Student: What is the target, and where does the binder sit?

Tutor: It is a cation transporter from Anaerovibrio, possibly just one domain of it. The site is mostly helical, with a few loop residues, and mixes charged side chains with hydrophobic ones.

Student: The target sequence is: MKKNIKLDGLDCAVCAGKMEDGISKLEGVKSCKISYMSQRMIIDVEDGSYDTVMKSAKKIIHDLEPDVIING

The starting binder is a nanobody, numbered sequentially along its chain: QVQLVESGGGLVQTGDSLRLSCAASGRISHIDQMGWFRQAPGKERELVAAINSDGSITYYADFAKGRFTISRDNAKNMLYLRMSSLKPEDTAVYYCAAAYNEVIVTKAERYMYWGQGTQVTVSS

Modelled complex:
């Protein structure tokens, strides 16, 4: 299951790379790409894992950039 | 950003006990899981023990069961590994690690943050 999620306020390219790396390490994530330029995360998760993955992904994003608004 | 710093390693004799500590700092309020890994020369990094966010669930590798105890103090942002009945095969660099997974994970590839390690050497 692949989702395209807007990350409003993403303003650090290094942080975006760290988010991508960290989220890719989560159980149930097939792939994760975060584009600083487009302000979007494209995440592919195993079926049935979306809610658990997104809970953990939000923690990673907010520990790296606390002011990012996750629209998904 | 999370930073992990291990301490407490050293040279000890077979049968001794040793306590390792790991100080966590940075934006750590959302870290779920912490664990200890070890790596002996020429071997892959292997899990020793893991603990969930509130300390209610622990996991131990078979070699650690009955000899090692993992614990955490969330008020101080500390992770501990108490090792007893140490053997020469416990000689390794011990690493503190952290992950955001909801359930205990045992593979090193799931851990996002790592310390630089502390050496434990157990002599005959």

How do they meet?

Tutor: Every structure and verdict here is computed, not measured. The binder's CDR1 lies against the target's Lys59 and Asp63. Its CDR3 covers the target's Leu26 and Ile60 and reaches charged residues such as Glu27 and Lys55. Each design is compared with the template, meaning the best one so far.

Student: What does Ser29Pro do in CDR1?

Tutor: It ranks better and becomes the template. Serine only grazes the target's Asp63, whereas proline packs against it. The binder's Arg27 and His30 also gain polar contacts nearby, so the rigid ring may hold the loop in a useful shape.

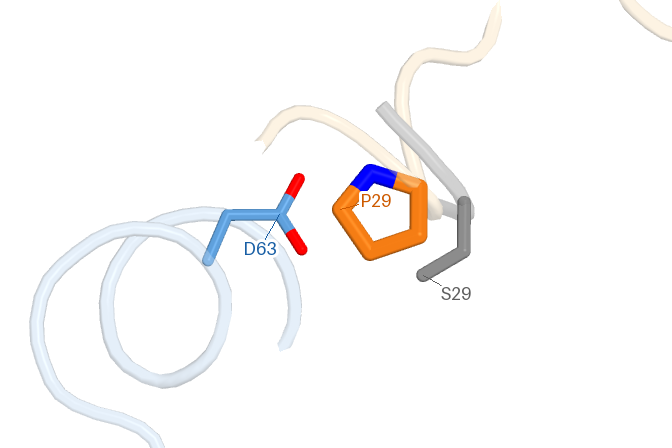
Ser29Pro beside Asp63, with the old side chain gray, the new one orange and target residues blue. Each close-up shows one of several predicted models, with close polar atoms joined by dashes; a bond that most other predictions lack is treated as absent in the text.

Student: And His30Trp, next door?

Tutor: That ranks far worse. Histidine rests on the target's Lys59 and Asp63 and hydrogen-bonds to Asp63. With tryptophan, the binder cannot be placed reliably, perhaps because the larger ring does not fit this polar spot.

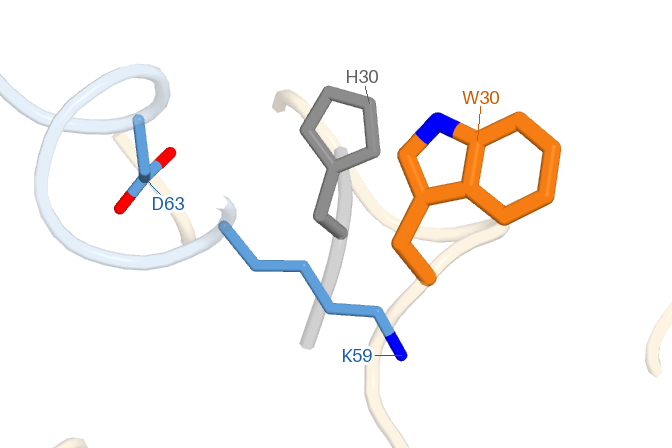
His30Trp with the target's Lys59 and Asp63.

Student: What about Asp32Ser in CDR1 with Tyr100Phe in CDR3?

Tutor: The pair is predicted to be harmful. Serine trades aspartate's salt bridge to the target's Lys59 for a hydrogen bond. Phenylalanine still packs on Lys59 and Ile60 but, lacking the hydroxyl, loses tyrosine's hold on Asp63. The binder's N-terminus gains contacts while its Arg27 and Pro29 lose some. Either replacement could be responsible.

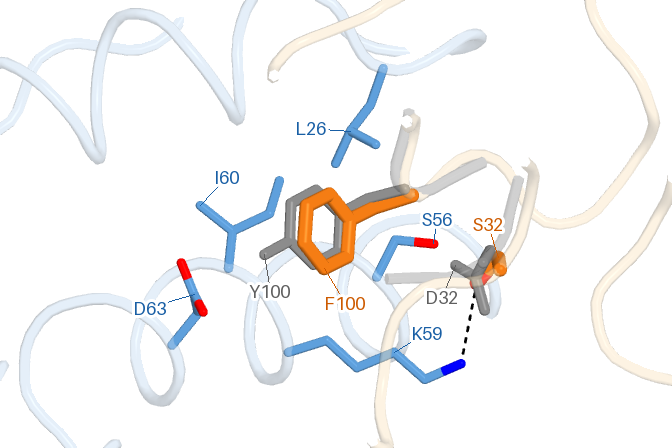
Asp32Ser and Tyr100Phe among the target's Leu26, Ser56, Lys59, Ile60 and Asp63.

Student: How does Ile31Leu with Tyr100Trp fare?

Tutor: Much worse in the ranking. In the template, Ile31 just brushes the target's Asp63, while Tyr100 lies across Lys59, Ile60 and Asp63. The new design has no trustworthy arrangement on the target. Tryptophan may be too bulky, though leucine could also disturb CDR1.

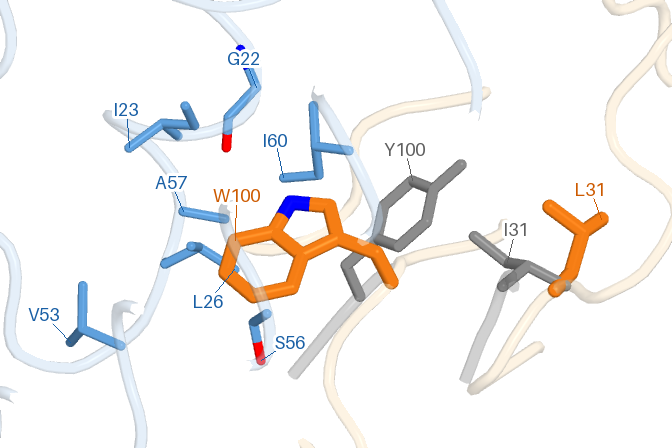
Tyr100Trp and Ile31Leu laid onto the template's pose, near the target's Leu26, Ser56 and Ile60.

Student: Suppose Tyr100Pro comes with Glu102Gln?

Tutor: That design is predicted to bind far worse, and its position on the target is uncertain. Proline removes the aromatic ring and the backbone NH, which may be how Tyr100 bonds to the target's Ser56. Glutamine removes the charge that pairs Glu102 with the target's Lys55 and Lys59. This design cannot separate those effects.

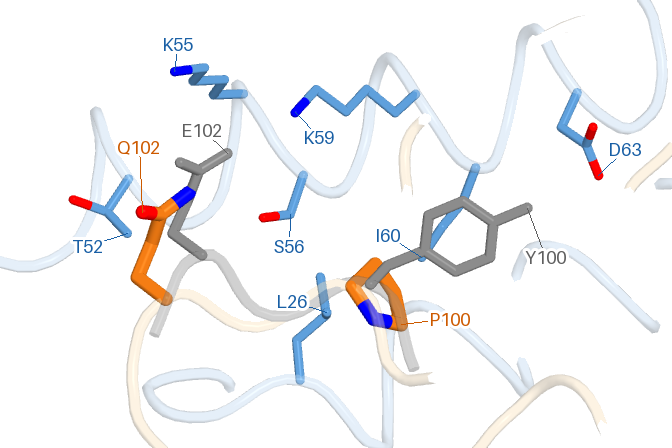
Tyr100Pro and Glu102Gln near the target's Lys55, Ser56, Lys59 and Asp63.

Student: What happens with Asp32Tyr?

Tutor: It ranks far below the template, and no dependable complex emerges. Aspartate pairs with the target's Lys59, and a large neutral ring probably both forfeits that attraction and crowds the space.

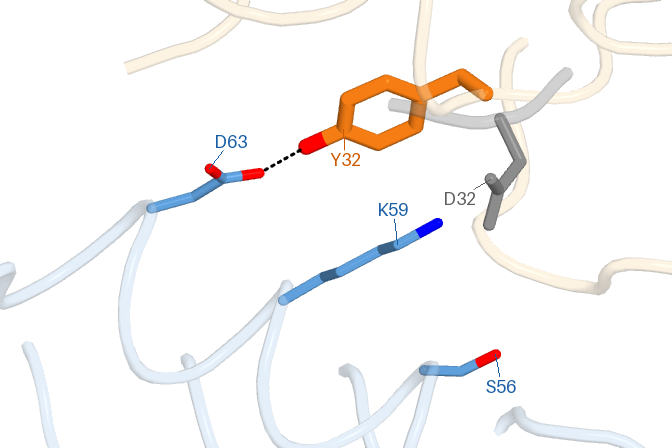
Asp32Tyr with the target's Ser56, Lys59 and Asp63.

Student: And Tyr113Leu, at the end of CDR3?

Tutor: It ranks worse. Tyrosine only skims the target's Leu64, and leucine makes no lasting contact. Although the binder's Arg110 gains a hydrogen bond, its Arg27 loses polar contacts with the target's His62 and Asp63. The tyrosine may therefore support CDR1 indirectly.

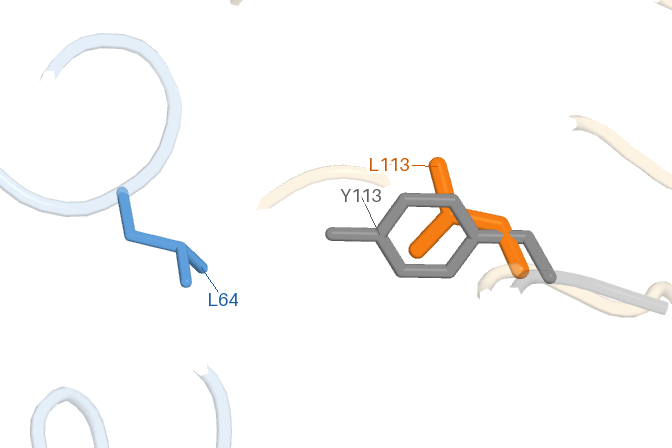
Tyr113Leu beside the target's Leu64.

Student: What comes of Asp32Glu with Glu102Gln?

Tutor: Together they are predicted to be helpful, and both enter the template. The longer Glu32 keeps the salt bridge to the target's Lys59. Gln102 still packs on the target's Thr52 and Lys55, and exchanges its salt bridges for a hydrogen bond to Ser56. The binder's Arg27 also loses its salt bridge to Asp63. Neither replacement can take the credit alone, but position 102 evidently can do without a charge here.

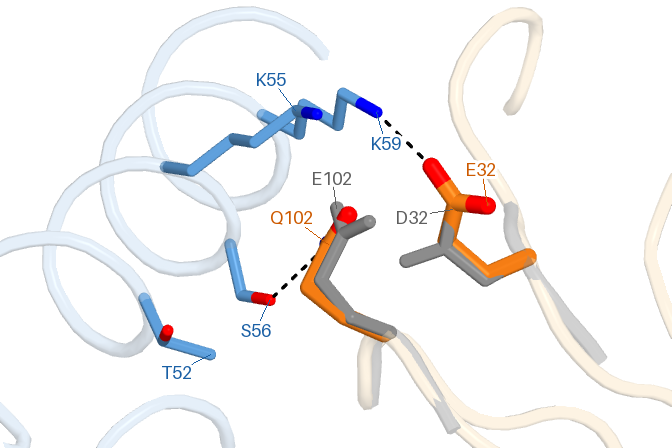
Asp32Glu and Glu102Gln facing the target's Thr52, Lys55, Ser56 and Lys59.

Student: What if Pro29Ser restores the serine?

Tutor: Binding is predicted to be worse. Packing on the target's Asp63 fades to a light touch, and a new hydrogen bond from the binder's Arg27 to the target's Leu64 backbone does not appear to compensate. Proline is thus preferred in both backgrounds.

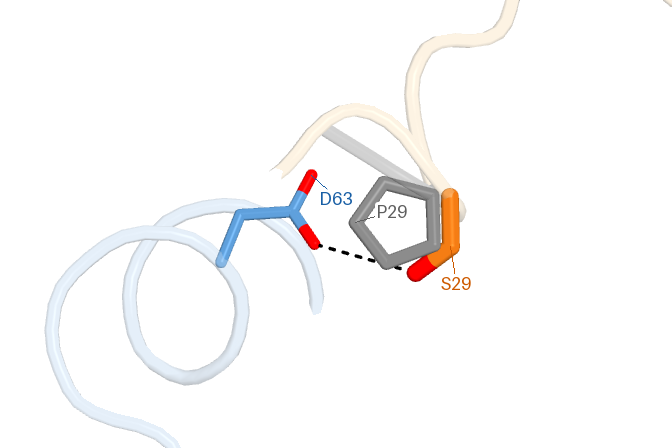
Pro29Ser beside the target's Asp63.

Student: How about Tyr100Asn?

Tutor: It is predicted to be very harmful, leaving no clear binding geometry. Asparagine can form hydrogen bonds, but it is probably too short to reach the target's Asp63 and too small to cover Lys59 and Ile60 as tyrosine does.

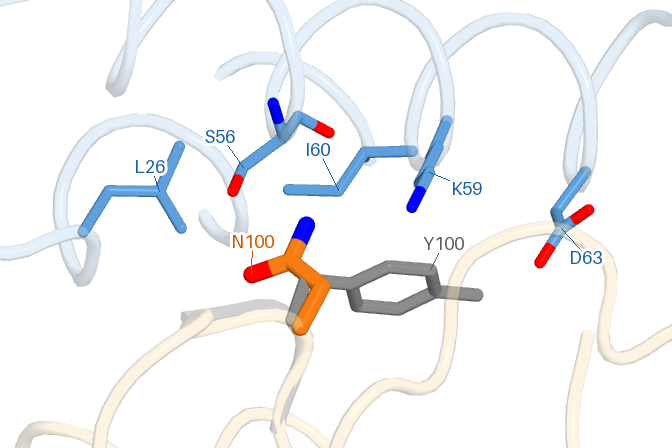
Tyr100Asn laid onto the template's pose, near the target's Ser56, Lys59, Ile60 and Asp63.

Student: What about Glu32Asp with Arg110Lys in CDR3?

Tutor: This design ranks worse. Either acid at position 32 pairs with the target's Lys59. Arg110 packs against the target's Glu27, whereas lysine forms a salt bridge with it, and the binder's Asn101 gains a hydrogen bond to that residue's backbone. These contacts do not explain the decline.

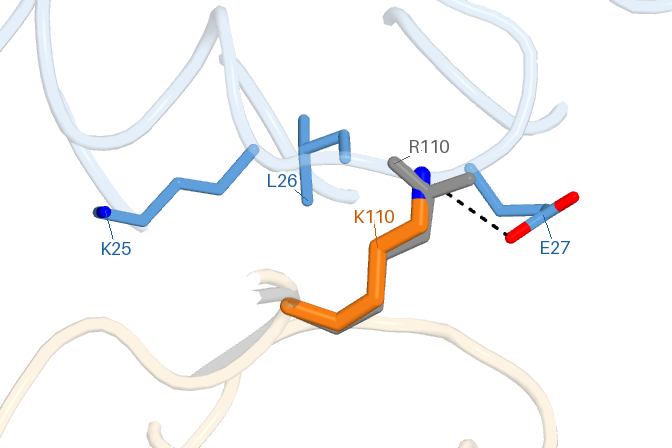
Arg110Lys near the target's Lys25, Leu26 and Glu27.

Student: And Arg110Lys alone?

Tutor: Far worse than the template, by the prediction. Lysine again bridges to the target's Glu27, and CDR3 gains other contacts nearby. However, the binder's Pro29 stops packing on Asp63, and its Gln102 on Lys55. Arginine's broad, flat end may seat the binder better. Since the drop is smaller with Asp32, glutamate is not always the preferred acid.

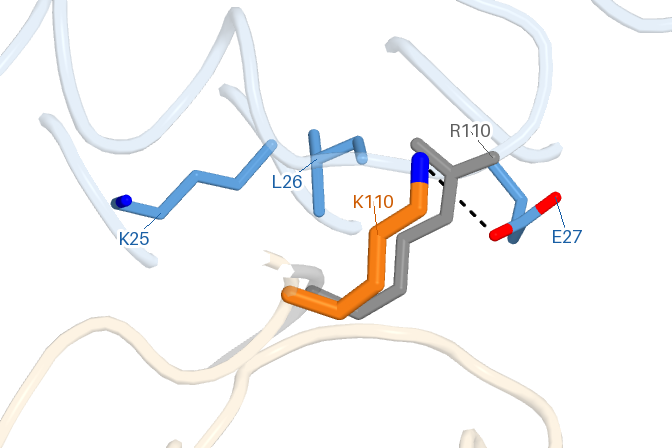
Arg110Lys with the target's Lys25, Leu26 and Glu27.

Student: What does Asn101Phe do in CDR3?

Tutor: It ranks much worse. Asparagine sits against the target's Leu26, which might seem to invite a hydrophobic ring, yet with phenylalanine the model finds no convincing placement. There may be too little room.

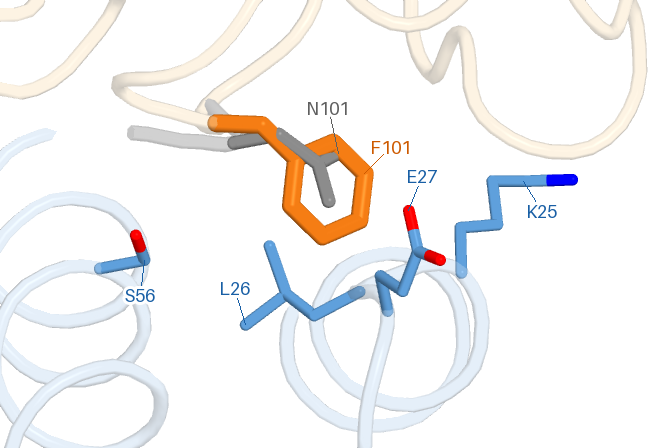
Asn101Phe laid onto the template's pose, near the target's Lys25, Leu26, Glu27 and Ser56.

Student: And Val105Thr, further along that loop?

Tutor: It is predicted to bind better, so the template takes it. Valine hardly reaches the target's Glu27, and threonine has no consistent contact. The gains lie elsewhere: the binder's Glu32 packs on the target's Lys59, and its Asn101 hydrogen-bonds to the backbone of Glu27. A similarly shaped but more polar side chain may help the loop settle.

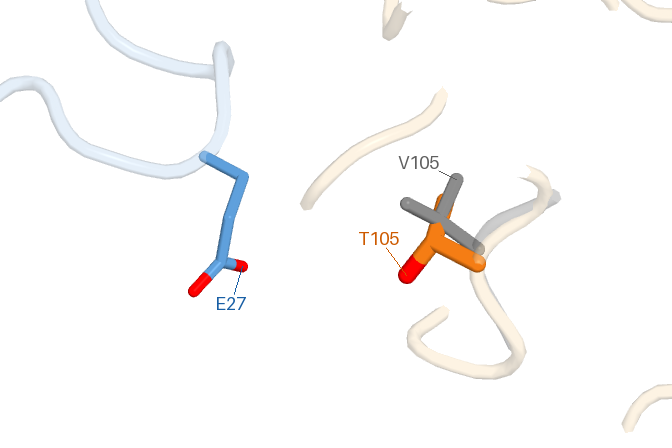
Val105Thr near the target's Glu27.

Student: How does Ile28Gly in CDR1 turn out?

Tutor: It ranks far worse. Both residues only graze the target's Asp63, so the contacts offer no explanation. Glycine may loosen the loop by removing internal packing and adding flexibility.

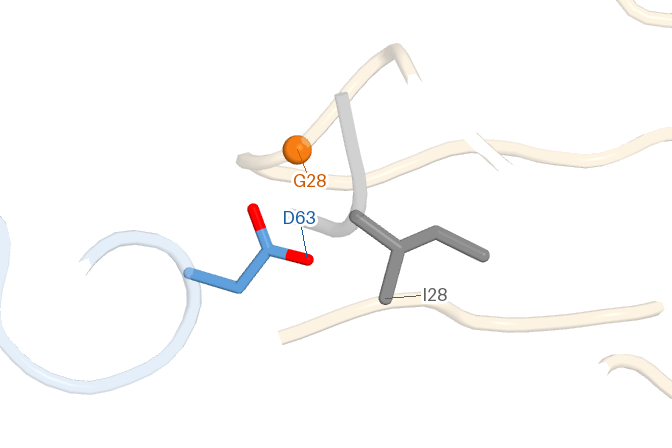
Ile28Gly near the target's Asp63.

Student: What about Asn101Ser?

Tutor: The replacement is predicted to be strongly harmful. Asparagine packs on the target's Leu26 and bonds to the Glu27 backbone, while serine merely brushes Ser56. The binder's neighboring Gln102 also loses its contacts with Thr52 and Ser56. Alongside the phenylalanine result, this suggests the position needs about asparagine's size and polarity.

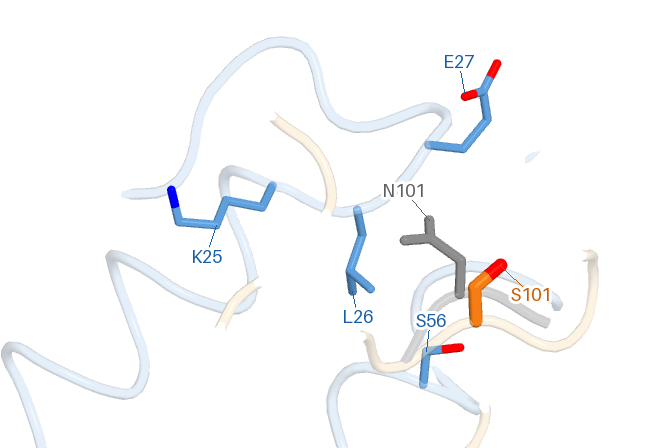
Asn101Ser among the target's Lys25, Leu26, Glu27 and Ser56.

Student: Which design is best overall?

Tutor: The one carrying Ser29Pro, Asp32Glu, Glu102Gln and Val105Thr. It ranks far better than the start, with a moderately confident predicted interface.

Its sequence is: QVQLVESGGGLVQTGDSLRLSCAASGRIPHIEQMGWFRQAPGKERELVAAINSDGSITYYADFAKGRFTISRDNAKNMLYLRMSSLKPEDTAVYYCAAAYNQVITTKAERYMYWGQGTQVTVSS

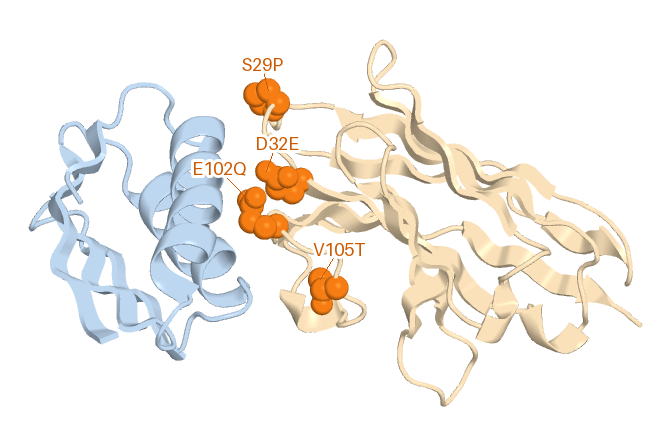
The final complex, with the target pale blue, the binder pale orange and side chains that differ from the start as orange spheres.

Student: So what does this target want from a binder?

Tutor: The predictions favor a close fit around the target's Lys59, Ile60 and Asp63. In CDR1, that means Arg27 bonding to the target's backbone, a rigid Pro29, a compact polar ring in His30, and an acid at 32 for Lys59. In CDR3, Tyr100 supplies both packing and a hydrogen bond, Asn101 fits against the target's Leu26 and Glu27, and a neutral Gln102 reaches Ser56. Arginine at 110 is favored over lysine against the target's Glu27. Met112 covers the target's Gly22 and Ile60, though no replacement tests it.

Positions with little direct contact matter too, with Ile28, Thr105 and Tyr113 each preferred to the alternative tried. The predictions argue against bulkier rings at 30, 32 and 101, against shrinking 28, 100 or 101, and against assuming that an extra salt bridge makes a better design.